# Mutational analysis of an antibody Fv designed against a bacterial MIP18 family-like protein

Target, a bacterial MIP18 family-like domain-containing protein: MEEKLMRALHEVLDPEYPVNVVDLGLVRGVAYDKGKARVRLTFTSLGCPCTEIIKEDIRNRLLQVEGVQEVEIEEVFEPWSAEDISPKGRLILLQLGVT

Starting Fv, heavy and light variable domains: VH: QVQLPESGPRLVKPSETLSLTCSVSGESISNLLNLFTWIRQHPGKGLEWIGNINASGKTLYSPSLKTRLTISIDTSKNQFYLRLNSATAADTAVYYCARSIIILSPDGSDLILKVVWGQGTTVTVSS VL: DIVMTQSPLSLPVTPGEPASISCRSSQSLEESEDLYVLDWYLQKPGQSPQLLIYLASTRASGVPDRFSGSGSGTYFTLKISRVEAEDVGVYYCMQKTSSGVTFGQGTKVEIK

In silico complex, binder last:
């Protein structure tokens, strides 16, 4: 189940960085228990209004996964840096001209 | 089905501005994953990259052309544009526009690149 | 500026024969471990270029499996296991880095 949740999260894009939230390094943990999906999420800047957009997009996408009845998103205080972007994420940004 | 016809004057006088339009049909150009590119091909020669622009308007230009070059995008018209100032006979070429998009495979494990090219338009720079 | 050098520049082939085209870059194309932004295009006579291979070795959608790409660092190869008549045209390698895009000179493949 957790693999299904991670695959689904690859479809959720950051509105500022056109890279999915997993390859951008925002997802810090995923868990599943009895119909509840839990996502540990960091953010690129404090208080950015795009954080609420990302959380809503994650919730909507994960509720479409079979077996998921509710989604809990925990914001974590783990710093994000550009080094958290995956190799695939860096390649996508390079192809799109974003460095 | 995505199509990218190029349009603009086919004859340009030296010192004037070469201006081309790429009209995108079949889908919106506002998708953040789009990259739009201009390429040219001189008579009997290979392909030369001119520059690109993403959906948010960020550009990258060929170093040899960048002092004369402007690429822009208008998402409301579903178009992007090439302007090359101070044209010379050396700018005579077939000009192509292209759209590339990078997406993830359905399971998120692989990168899929899709590229569509226009049919090309010949621009001649002469007196 | 990264220079892309193709060899050979002209490649006459007999249908059913294998073909191989090399592309060498003036500096490494590695963006991340084992990821190389090196693409191959085919321009058939009278047509716009079409993508064959991207990231050195990945076939584009709809490209027959007789086409394969390989290589690393500064040296890359496109192979056609059995050339067909429809494979004639000019093949280009292309690199993309943060400094921009360059094409190789092209390799003209034709039936001899």
């Amino acid at each position: 189940m957790e693999e299904k949740l991670m695959r689904a999260l690859h479809e959720v894009l950051d509105p500022e960085y056109p890279v999915n939230v997993v390859d951008l390094g925002l997802v810090r943990g995923v868990a599943y228990d009895k119909g509840k999906a839990r996502v540990r999420l960091t953010f690129t800047s404090l208080g950015c209004p795009c954080t609420e957009i990302i959380k809503e997009d994650i919730r909507n996408r994960l509720l479409q996964v079979e077996g998921v009845q509710e989604v809990e998103i925990e914001e974590v205080f783990e710093p994000w840096s550009a080094e958290d972007i995956s190799p695939k994420g860096r390649l996508i940004l390079l192809q799109l001209g974003v460095t | 089905q995505v199509q990218l016809p190029e349009s603009g004057p086919r004859l340009v006088k030296p010192s004037e501005t070469l201006s081309l339009t790429c009209s995108v049909s079949g889908e919106s150009i506002s998708n953040l994953l789009n990259l739009f590119t201009w390429i040219r091909q001189h008579p009997g020669k290979g392909l030369e990259w001119i520059g690109n622009i993403n959906a948010s308007g960020k550009t990258l230009y060929s170093p040899s052309l960048k002092t004369r070059l402007t690429i822009s995008i208008d998402t409301s018209k579903n178009q992007f544009y090439l302007r090359l100032n101070s044209a010379t006979a050396a700018d005579t070429a077939v000009y192509y526009c292209a759209r590339s998009i990078i997406i993830l495979s359905p399971d998120g494990s692989d990168l899929i690149l899709k590229v569509v090219w226009g049919q090309g338009t010949t621009v001649t720079v002469s007196s | 500026d990264i220079v892309m050098t193709q060899s050979p520049l002209s490649l006459p082939v007999t249908p059913g024969e294998p073909a191989s085209i090399s592309c060498r870059s003036s500096q490494s194309l590695e963006e991340s471990e084992d990821l190389y932004v090196l693409d191959w295009y085919l321009q058939k006579p009278g047509q716009s270029p079409q993508l064959l291979i991207y990231l050195a070795s990945t076939r584009a959608s709809g490209v027959p499996d007789r086409f394969s790409g390989s290589g690393s660092g500064t040296y890359f190869t496109l192979k056609i296991s059995r050339v067909e008549a429809e494979d004639v045209g000019v093949y280009y390698c292309m690199q993309k880095t943060s400094s921009g895009v360059t094409f190789g000179q092209g390799t003209k493949v034709e039936i001899k």

The starting site centred on a target helix running from Pro87 to Leu96, which presented hydrophobic Leu91, Ile92 and Leu94 alongside Lys88 and Gln95. Heavy Ile102 and Leu111, in the third complementarity-determining region (CDR-H3), lay against this helix, as did all three light-chain CDRs. CDR-H2 hydrogen-bonded to the target backbone at Leu96 and Gly97, while CDR-H1 covered target Pro18 in a separate loop.

All structures were modelled, and every effect on binding reported here came from a computed assessment of the interface rather than from experiment. Numbering is sequential along each chain, and antibody residues are marked heavy or light.

## 1. Heavy Leu35Phe

Heavy Leu35Phe, in CDR-H1, was predicted to be neutral, leaving the starting Fv as the current lead. The ring rested against target Gln95 and Leu96, which leucine had only grazed. Elsewhere, target Lys88 gained contact with heavy Leu104 but lost its hydrogen bond to the heavy Gly108 backbone, so gains and losses may have cancelled.

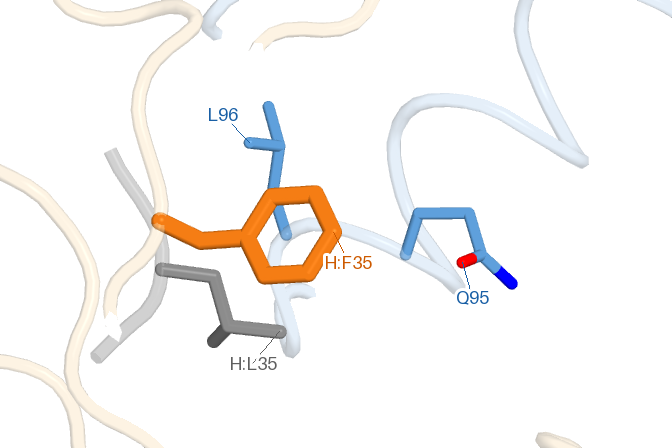
Heavy Leu35Phe beside target Gln95 and Leu96, with the old side chain in gray, the new one in orange and target residues in blue. Dashes in these pictures mark polar contacts in a single prediction; the text goes by what most predictions agree on, which may be fewer bonds.

## 2. Heavy Ile102Val

Heavy Ile102Val left predicted binding essentially unchanged and was not retained. Valine, one carbon smaller, still met target Gln95 but no longer reached Ile92, suggesting that this particular contact contributed little.

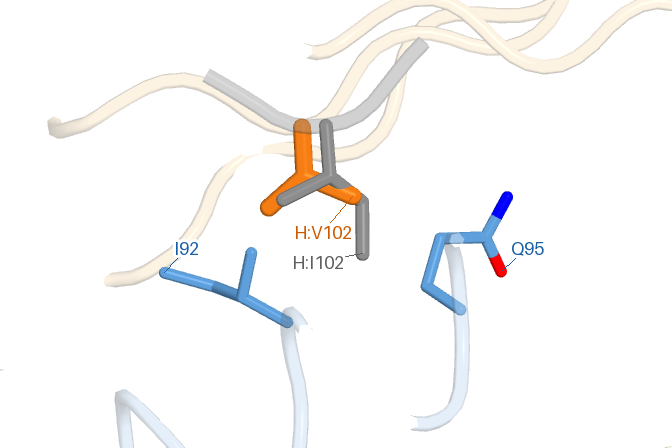
Heavy Ile102Val with target Ile92 and Gln95.

## 3. Heavy Gly108Asn

Heavy Gly108Asn, in CDR-H3, was predicted to strengthen binding, and this candidate became the current lead. Glycine's backbone hydrogen bond to target Lys88 gave way to packing between asparagine and target His10. Heavy Leu104 picked up contact with that lysine, while heavy Leu33 left target Pro18. Adding a side chain probably helped by extending the interface to another helix.

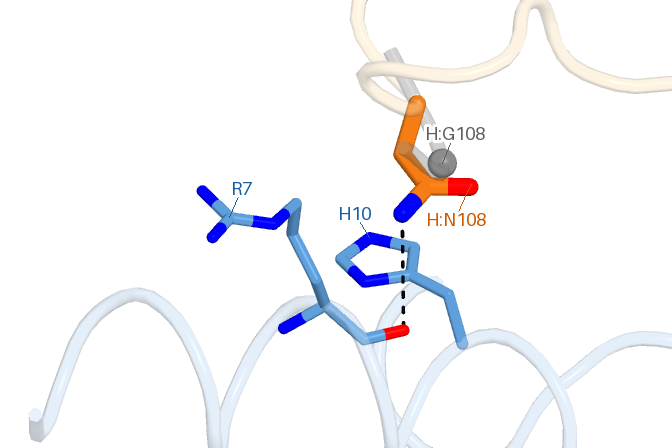
Heavy Gly108Asn near target Arg7 and His10.

## 4. Heavy Leu111Phe

The heavy Leu111Phe candidate was predicted to bind much more tightly and replaced the current lead. Leucine had contacted target Lys88, Leu91 and Ile92, whereas phenylalanine covered Leu91, Ile92 and Gln95. The broad ring plausibly fitted this largely nonpolar helical face better.

Surrounding contacts also shifted. Heavy Ile102 reached target Leu96, heavy Leu33 regained target Pro18, and heavy Asn108 hydrogen-bonded to the target His10 backbone. In exchange, heavy Leu35 loosened against the helix and heavy Ser100 lost a hydrogen bond to target Gln95.

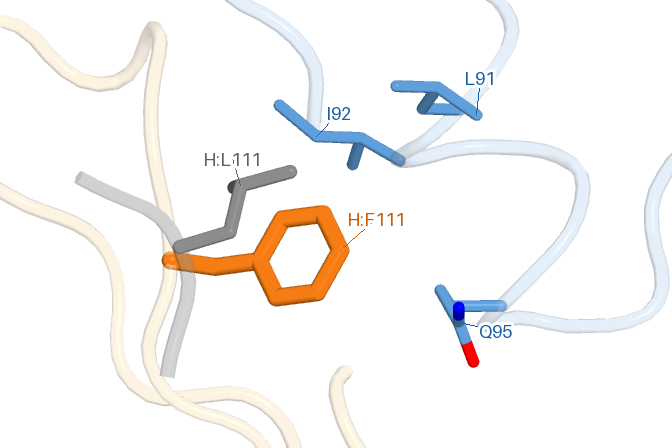
Heavy Leu111Phe with target Leu91, Ile92 and Gln95, the previous binder superimposed on the new pose.

## 5. Heavy Leu35Asn

Heavy Leu35Asn was predicted to weaken binding and was dropped. Leucine had skimmed target Gln95, Leu96 and Gly97, while asparagine packed against Leu96, so contacts alone did not explain the result. Partly burying an amide without a hydrogen-bond partner may have been costly.

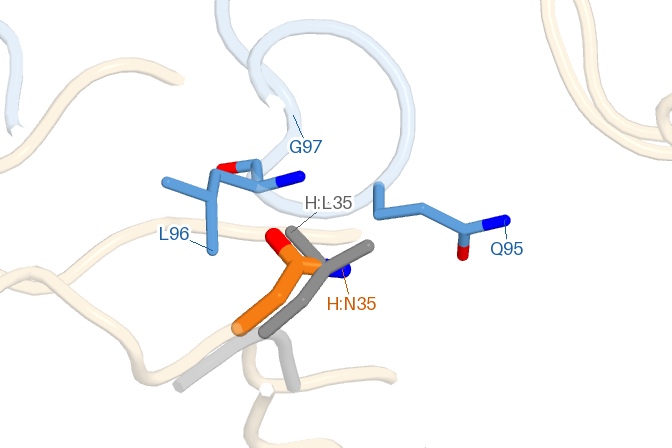
Heavy Leu35Asn beside target Gln95, Leu96 and Gly97.

## 6. Heavy Lys58Arg, heavy Asn108Gly and light Lys96Val

Together, heavy Lys58Arg, heavy Asn108Gly and light Lys96Val were predicted to be strongly deleterious. Glycine gave up asparagine's packing on target Leu13 and the hydrogen bonds to His10 and Asn20. Arginine preserved contact with target Val98, and valine still touched target Leu94 but could not replace lysine's bond to its backbone.

Heavy Asn54, Ser109 and Asp110 also lost polar links to target Leu96, Asp23 and Lys88, respectively. This broad loss probably mattered, although it could not be assigned to one mutation.

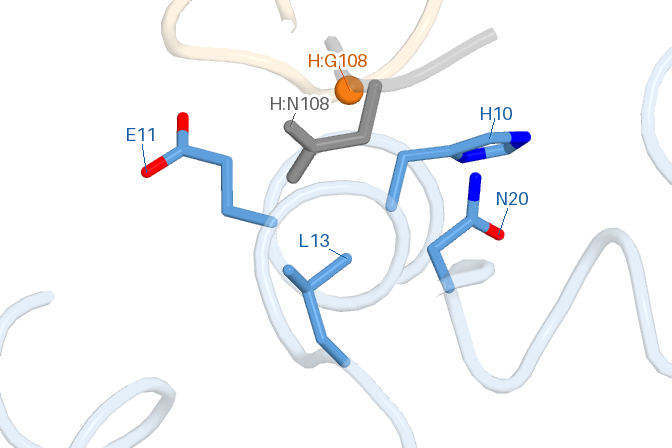
Heavy Asn108Gly with target His10, Glu11, Leu13 and Asn20.

## 7. Heavy Leu104His, Asn108Arg and Phe111Ser

The candidate combining heavy Leu104His, Asn108Arg and Phe111Ser was predicted to bind far more weakly. It could not be placed reliably on the target, so its contacts were unknown. Removing the ring that covered target Leu91, Ile92 and Gln95 was a plausible cause, but was inseparable from the other two CDR-H3 changes.

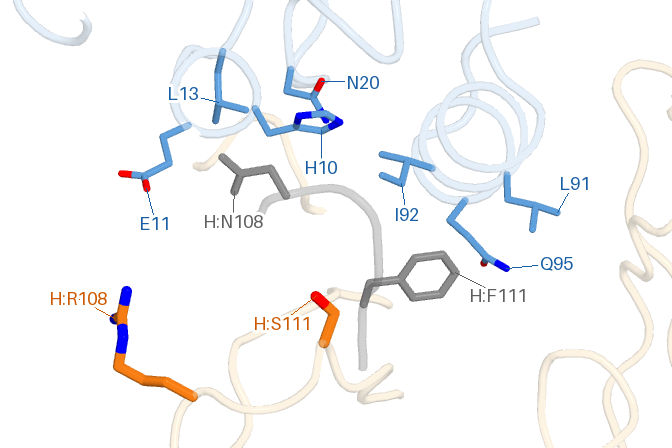
Heavy Asn108Arg and Phe111Ser superimposed on the current lead's pose, with target His10, Leu13, Asn20, Leu91, Ile92 and Gln95.

## 8. Heavy Asn108Trp, light Leu55Tyr and light Ser98Asn

Combining heavy Asn108Trp with light Leu55Tyr and Ser98Asn was predicted to impair binding severely. The light-chain positions kept their respective contacts with target Leu91 and Thr99. Tryptophan lay against target His10 without asparagine's hydrogen bond, and its backbone bonded to target Lys88 instead of Asn20. Heavy Ser109 and Asp110 lost their polar partners. The bulky indole may have displaced CDR-H3, outweighing new hydrogen bonds from heavy Leu33 and Lys58, but it was not tested alone.

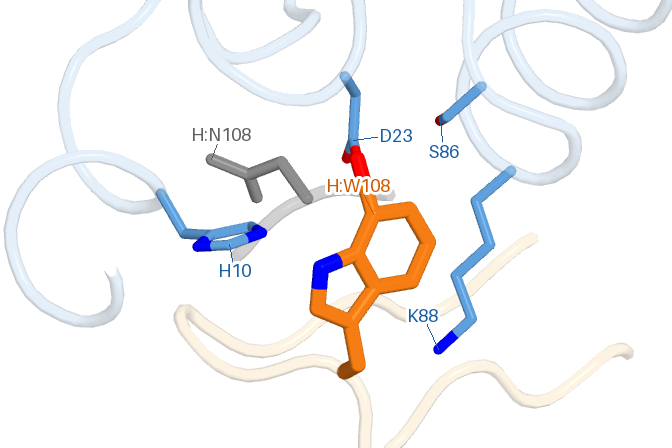
Heavy Asn108Trp with target His10, Asp23, Ser86 and Lys88, the previous binder superimposed on the new pose.

## 9. Heavy Asn54Gln

In CDR-H2, heavy Asn54Gln was predicted to weaken binding. With one extra methylene, the amide bonded to the backbone of target Gly97 instead of Leu96. Heavy Leu35 gained packing on both residues without compensating, which suggested that asparagine's shorter reach better suited the end of the helix.

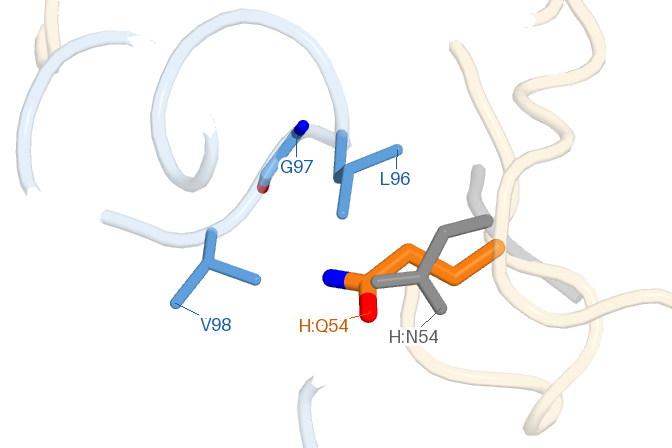
Heavy Asn54Gln beside target Leu96, Gly97 and Val98.

## 10. Light Lys96Gln

Light Lys96Gln, in CDR-L3, was predicted to be deleterious. Glutamine kept the hydrogen bond to the target Leu94 backbone but lost the packing against that residue. Lysine's long aliphatic stem, its charge or both apparently contributed.

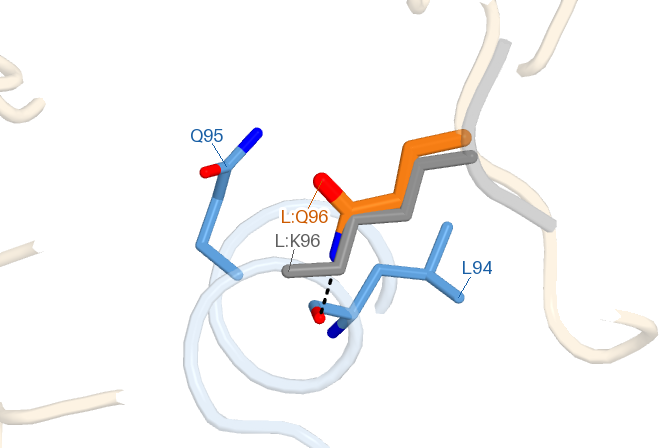
Light Lys96Gln with target Leu94 and Gln95.

## 11. Heavy Leu104Tyr

Weaker binding was predicted for heavy Leu104Tyr. Leucine had only brushed target Pro18 and Ile92, whereas tyrosine packed against Leu13 and Ile92 and hydrogen-bonded to the Pro18 backbone. However, heavy Ser109 lost its bond to target Asp23, heavy Asp110 its salt bridge to target Lys88, and heavy Phe111 its contact with target Leu91. The larger residue seemed to gain contacts at its neighbours' expense.

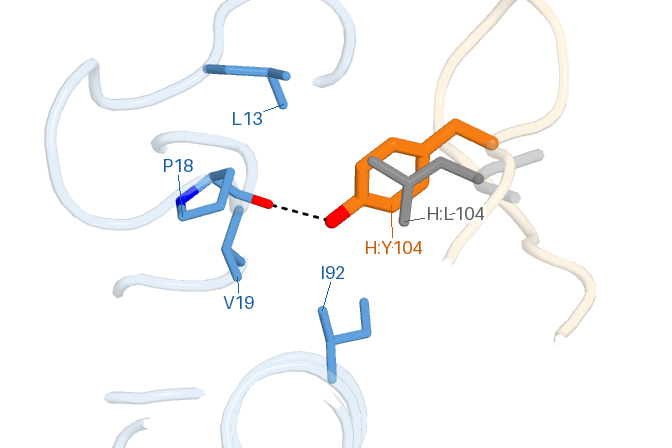
Heavy Leu104Tyr among target Leu13, Pro18, Val19 and Ile92.

## 12. Heavy Asp107Ser, heavy Asn108Gly and light Lys96Val

Heavy Asp107Ser and Asn108Gly, together with light Lys96Val, were predicted to impair binding. Serine remained peripheral, like the aspartate before it. Glycine kept the backbone bond to target Asn20 but lost the His10 bond and Leu13 packing, while valine scarcely reached target Leu94. The latter two mutations were the likelier causes, though neither was isolated.

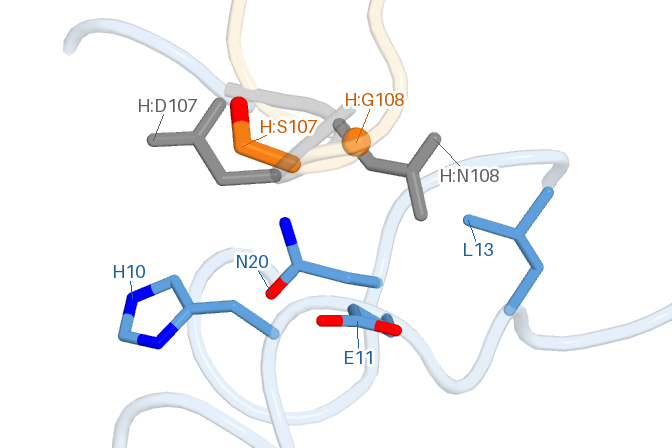
Heavy Asn108Gly and Asp107Ser with target His10, Glu11, Leu13 and Asn20.

## 13. Heavy Asn54Asp

Heavy Asn54Asp was predicted to weaken binding sharply. The bond to the target Leu96 backbone disappeared, leaving aspartate with no stable contact, and heavy Ser109 lost its bond to target Asp23. Aspartate matches asparagine in size but cannot donate a hydrogen bond, and its charge was probably unfavourable near the carbonyls at the helix's C-terminal end.

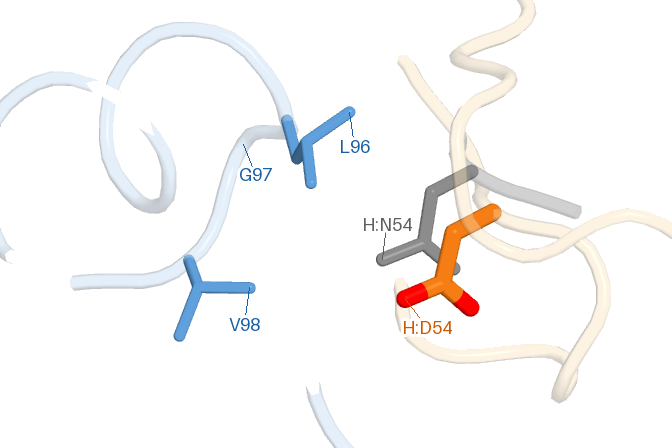
Heavy Asn54Asp near target Leu96, Gly97 and Val98.

## 14. Heavy Ser109Glu

A strongly deleterious effect was predicted for heavy Ser109Glu. Serine had hydrogen-bonded to target Asp23, whereas glutamate made only glancing contact with Lys88. Heavy Asn108 also lost its backbone bond to target Asn20. Extra length and repulsion from the target aspartate may have unsettled the loop, and new packing by light Leu35 and Val37 did not compensate.

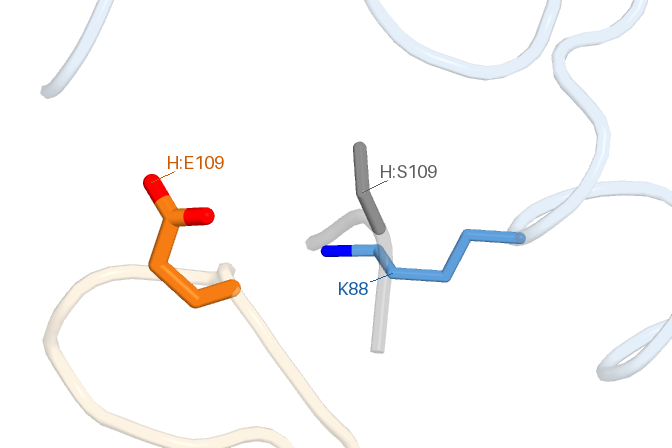
Heavy Ser109Glu with target Lys88, the previous binder superimposed on the new pose.

## 15. Heavy Leu32Arg, Asn34Thr and Leu60Asn

Heavy Leu32Arg, Asn34Thr and Leu60Asn were jointly predicted to improve binding, and all three entered the current lead. Arginine retained leucine's packing on target Pro18 and added hydrogen bonds to the backbone of Asp14, Pro15 and Glu16, an acidic stretch well suited to a guanidinium group.

The other two positions had previously made no stable contact. Threonine now grazed target Leu96, and asparagine bonded to the target Gly97 backbone. Light Glu31 gained a salt bridge to target Arg90, while light Lys96 and Ser98 lost packing. The individual contributions were unresolved.

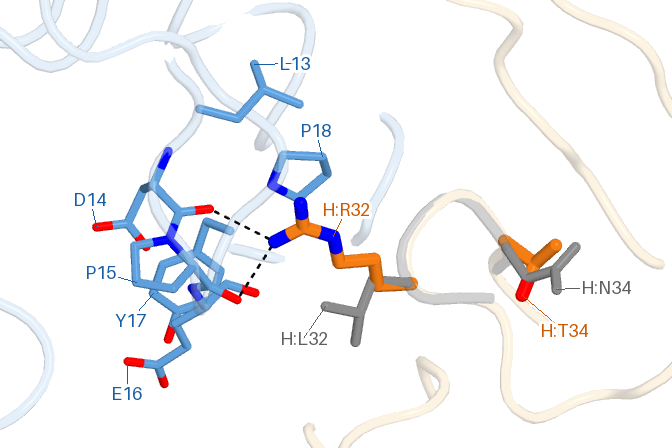
Heavy Leu32Arg and Asn34Thr with the target loop from Leu13 to Pro18.

## 16. Heavy Ser109Lys

The heavy Ser109Lys candidate was predicted to bind more weakly. Lysine leaned on target His10 rather than pairing with serine's partner, Asp23, and light Glu31 lost its salt bridge. Because long side chains of either charge fared worse, serine's small size and hydroxyl probably mattered more than charge complementarity.

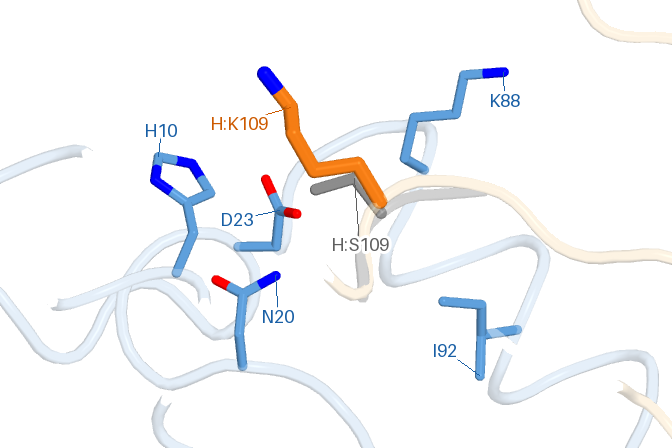
Heavy Ser109Lys with target His10, Asn20, Asp23, Lys88 and Ile92.

## 17. Heavy Arg32Ile

Heavy Arg32Ile was predicted to impair binding. Isoleucine maintained packing on target Pro18 but could not hydrogen-bond to the backbone of Asp14, Pro15 and Glu16. No other contacts changed, supporting the inference that these bonds contributed to the gain in candidate 15.

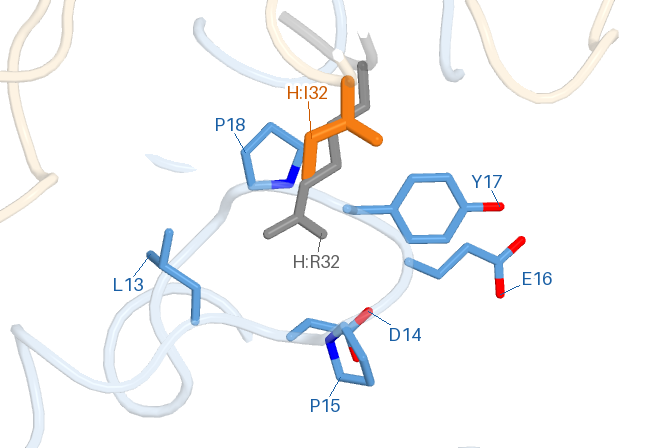
Heavy Arg32Ile beside target residues Leu13 to Pro18.

## 18. Heavy Asp107Ser

On its own, heavy Asp107Ser was predicted to be neutral and was not adopted. Both side chains lay at the fringe of target His10 and Asn20, consistent with this mutation having played little part in candidate 12.

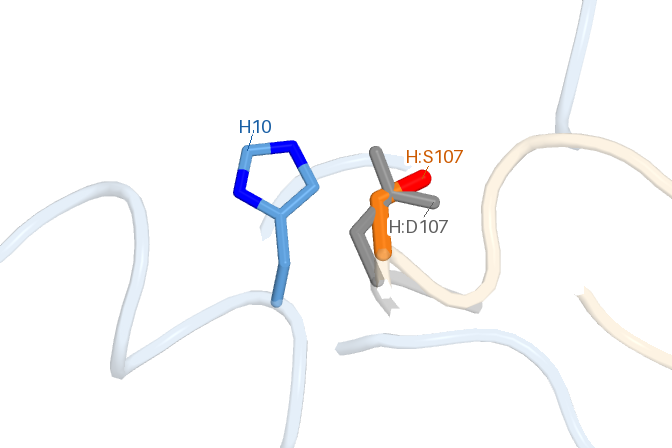
Heavy Asp107Ser near target His10.

## Final design and target preferences

Candidate 15 was the best overall, carrying heavy Leu32Arg, Asn34Thr, Leu60Asn, Gly108Asn and Leu111Phe. It was predicted to bind much more tightly than the starting Fv, and its interface was modelled with confidence.

Final Fv: VH: QVQLPESGPRLVKPSETLSLTCSVSGESISNRLTLFTWIRQHPGKGLEWIGNINASGKTNYSPSLKTRLTISIDTSKNQFYLRLNSATAADTAVYYCARSIIILSPDNSDFILKVVWGQGTTVTVSS VL: DIVMTQSPLSLPVTPGEPASISCRSSQSLEESEDLYVLDWYLQKPGQSPQLLIYLASTRASGVPDRFSGSGSGTYFTLKISRVEAEDVGVYYCMQKTSSGVTFGQGTKVEIK

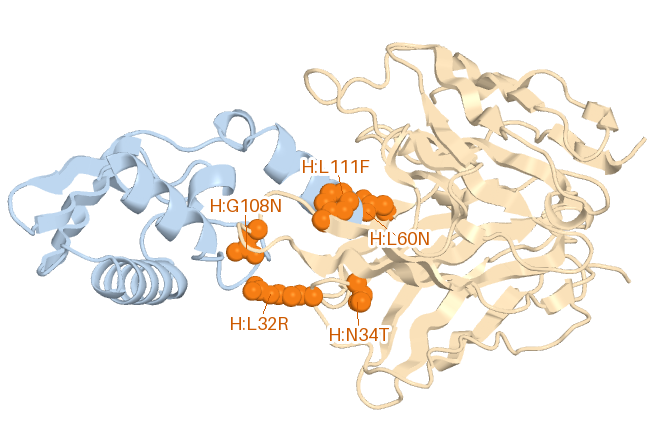
The final complex, with the target in pale blue, the binder in pale orange and side chains that differ from the start as orange spheres.

The predictions favoured an aromatic anchor surrounded by well-placed polar groups. Phenylalanine at heavy 111, lying across target Leu91, Ile92 and Gln95, gave the largest gain. Nearby, the preferred residues were asparagine at heavy 108, for target His10, Leu13 and Asn20, and a small serine at heavy 109, for target Asp23. Heavy Asp110 paired with target Lys88, although it was never mutated.

Exposed target backbone favoured hydrogen-bond donors of suitable reach: arginine at heavy 32 for the Asp14 to Glu16 stretch, asparagine at heavy 54 for Leu96 and, less certainly, asparagine at heavy 60 for Gly97. A hydrophobic residue was preferred at heavy 35 and lysine at light 96, whereas heavy 102 and 107 tolerated the smaller residues tried.

The predictions argued against an acid or a longer amide at heavy 54, long charged residues at heavy 109, and added bulk at heavy 104, where new contacts came at the cost of the existing CDR-H3 network.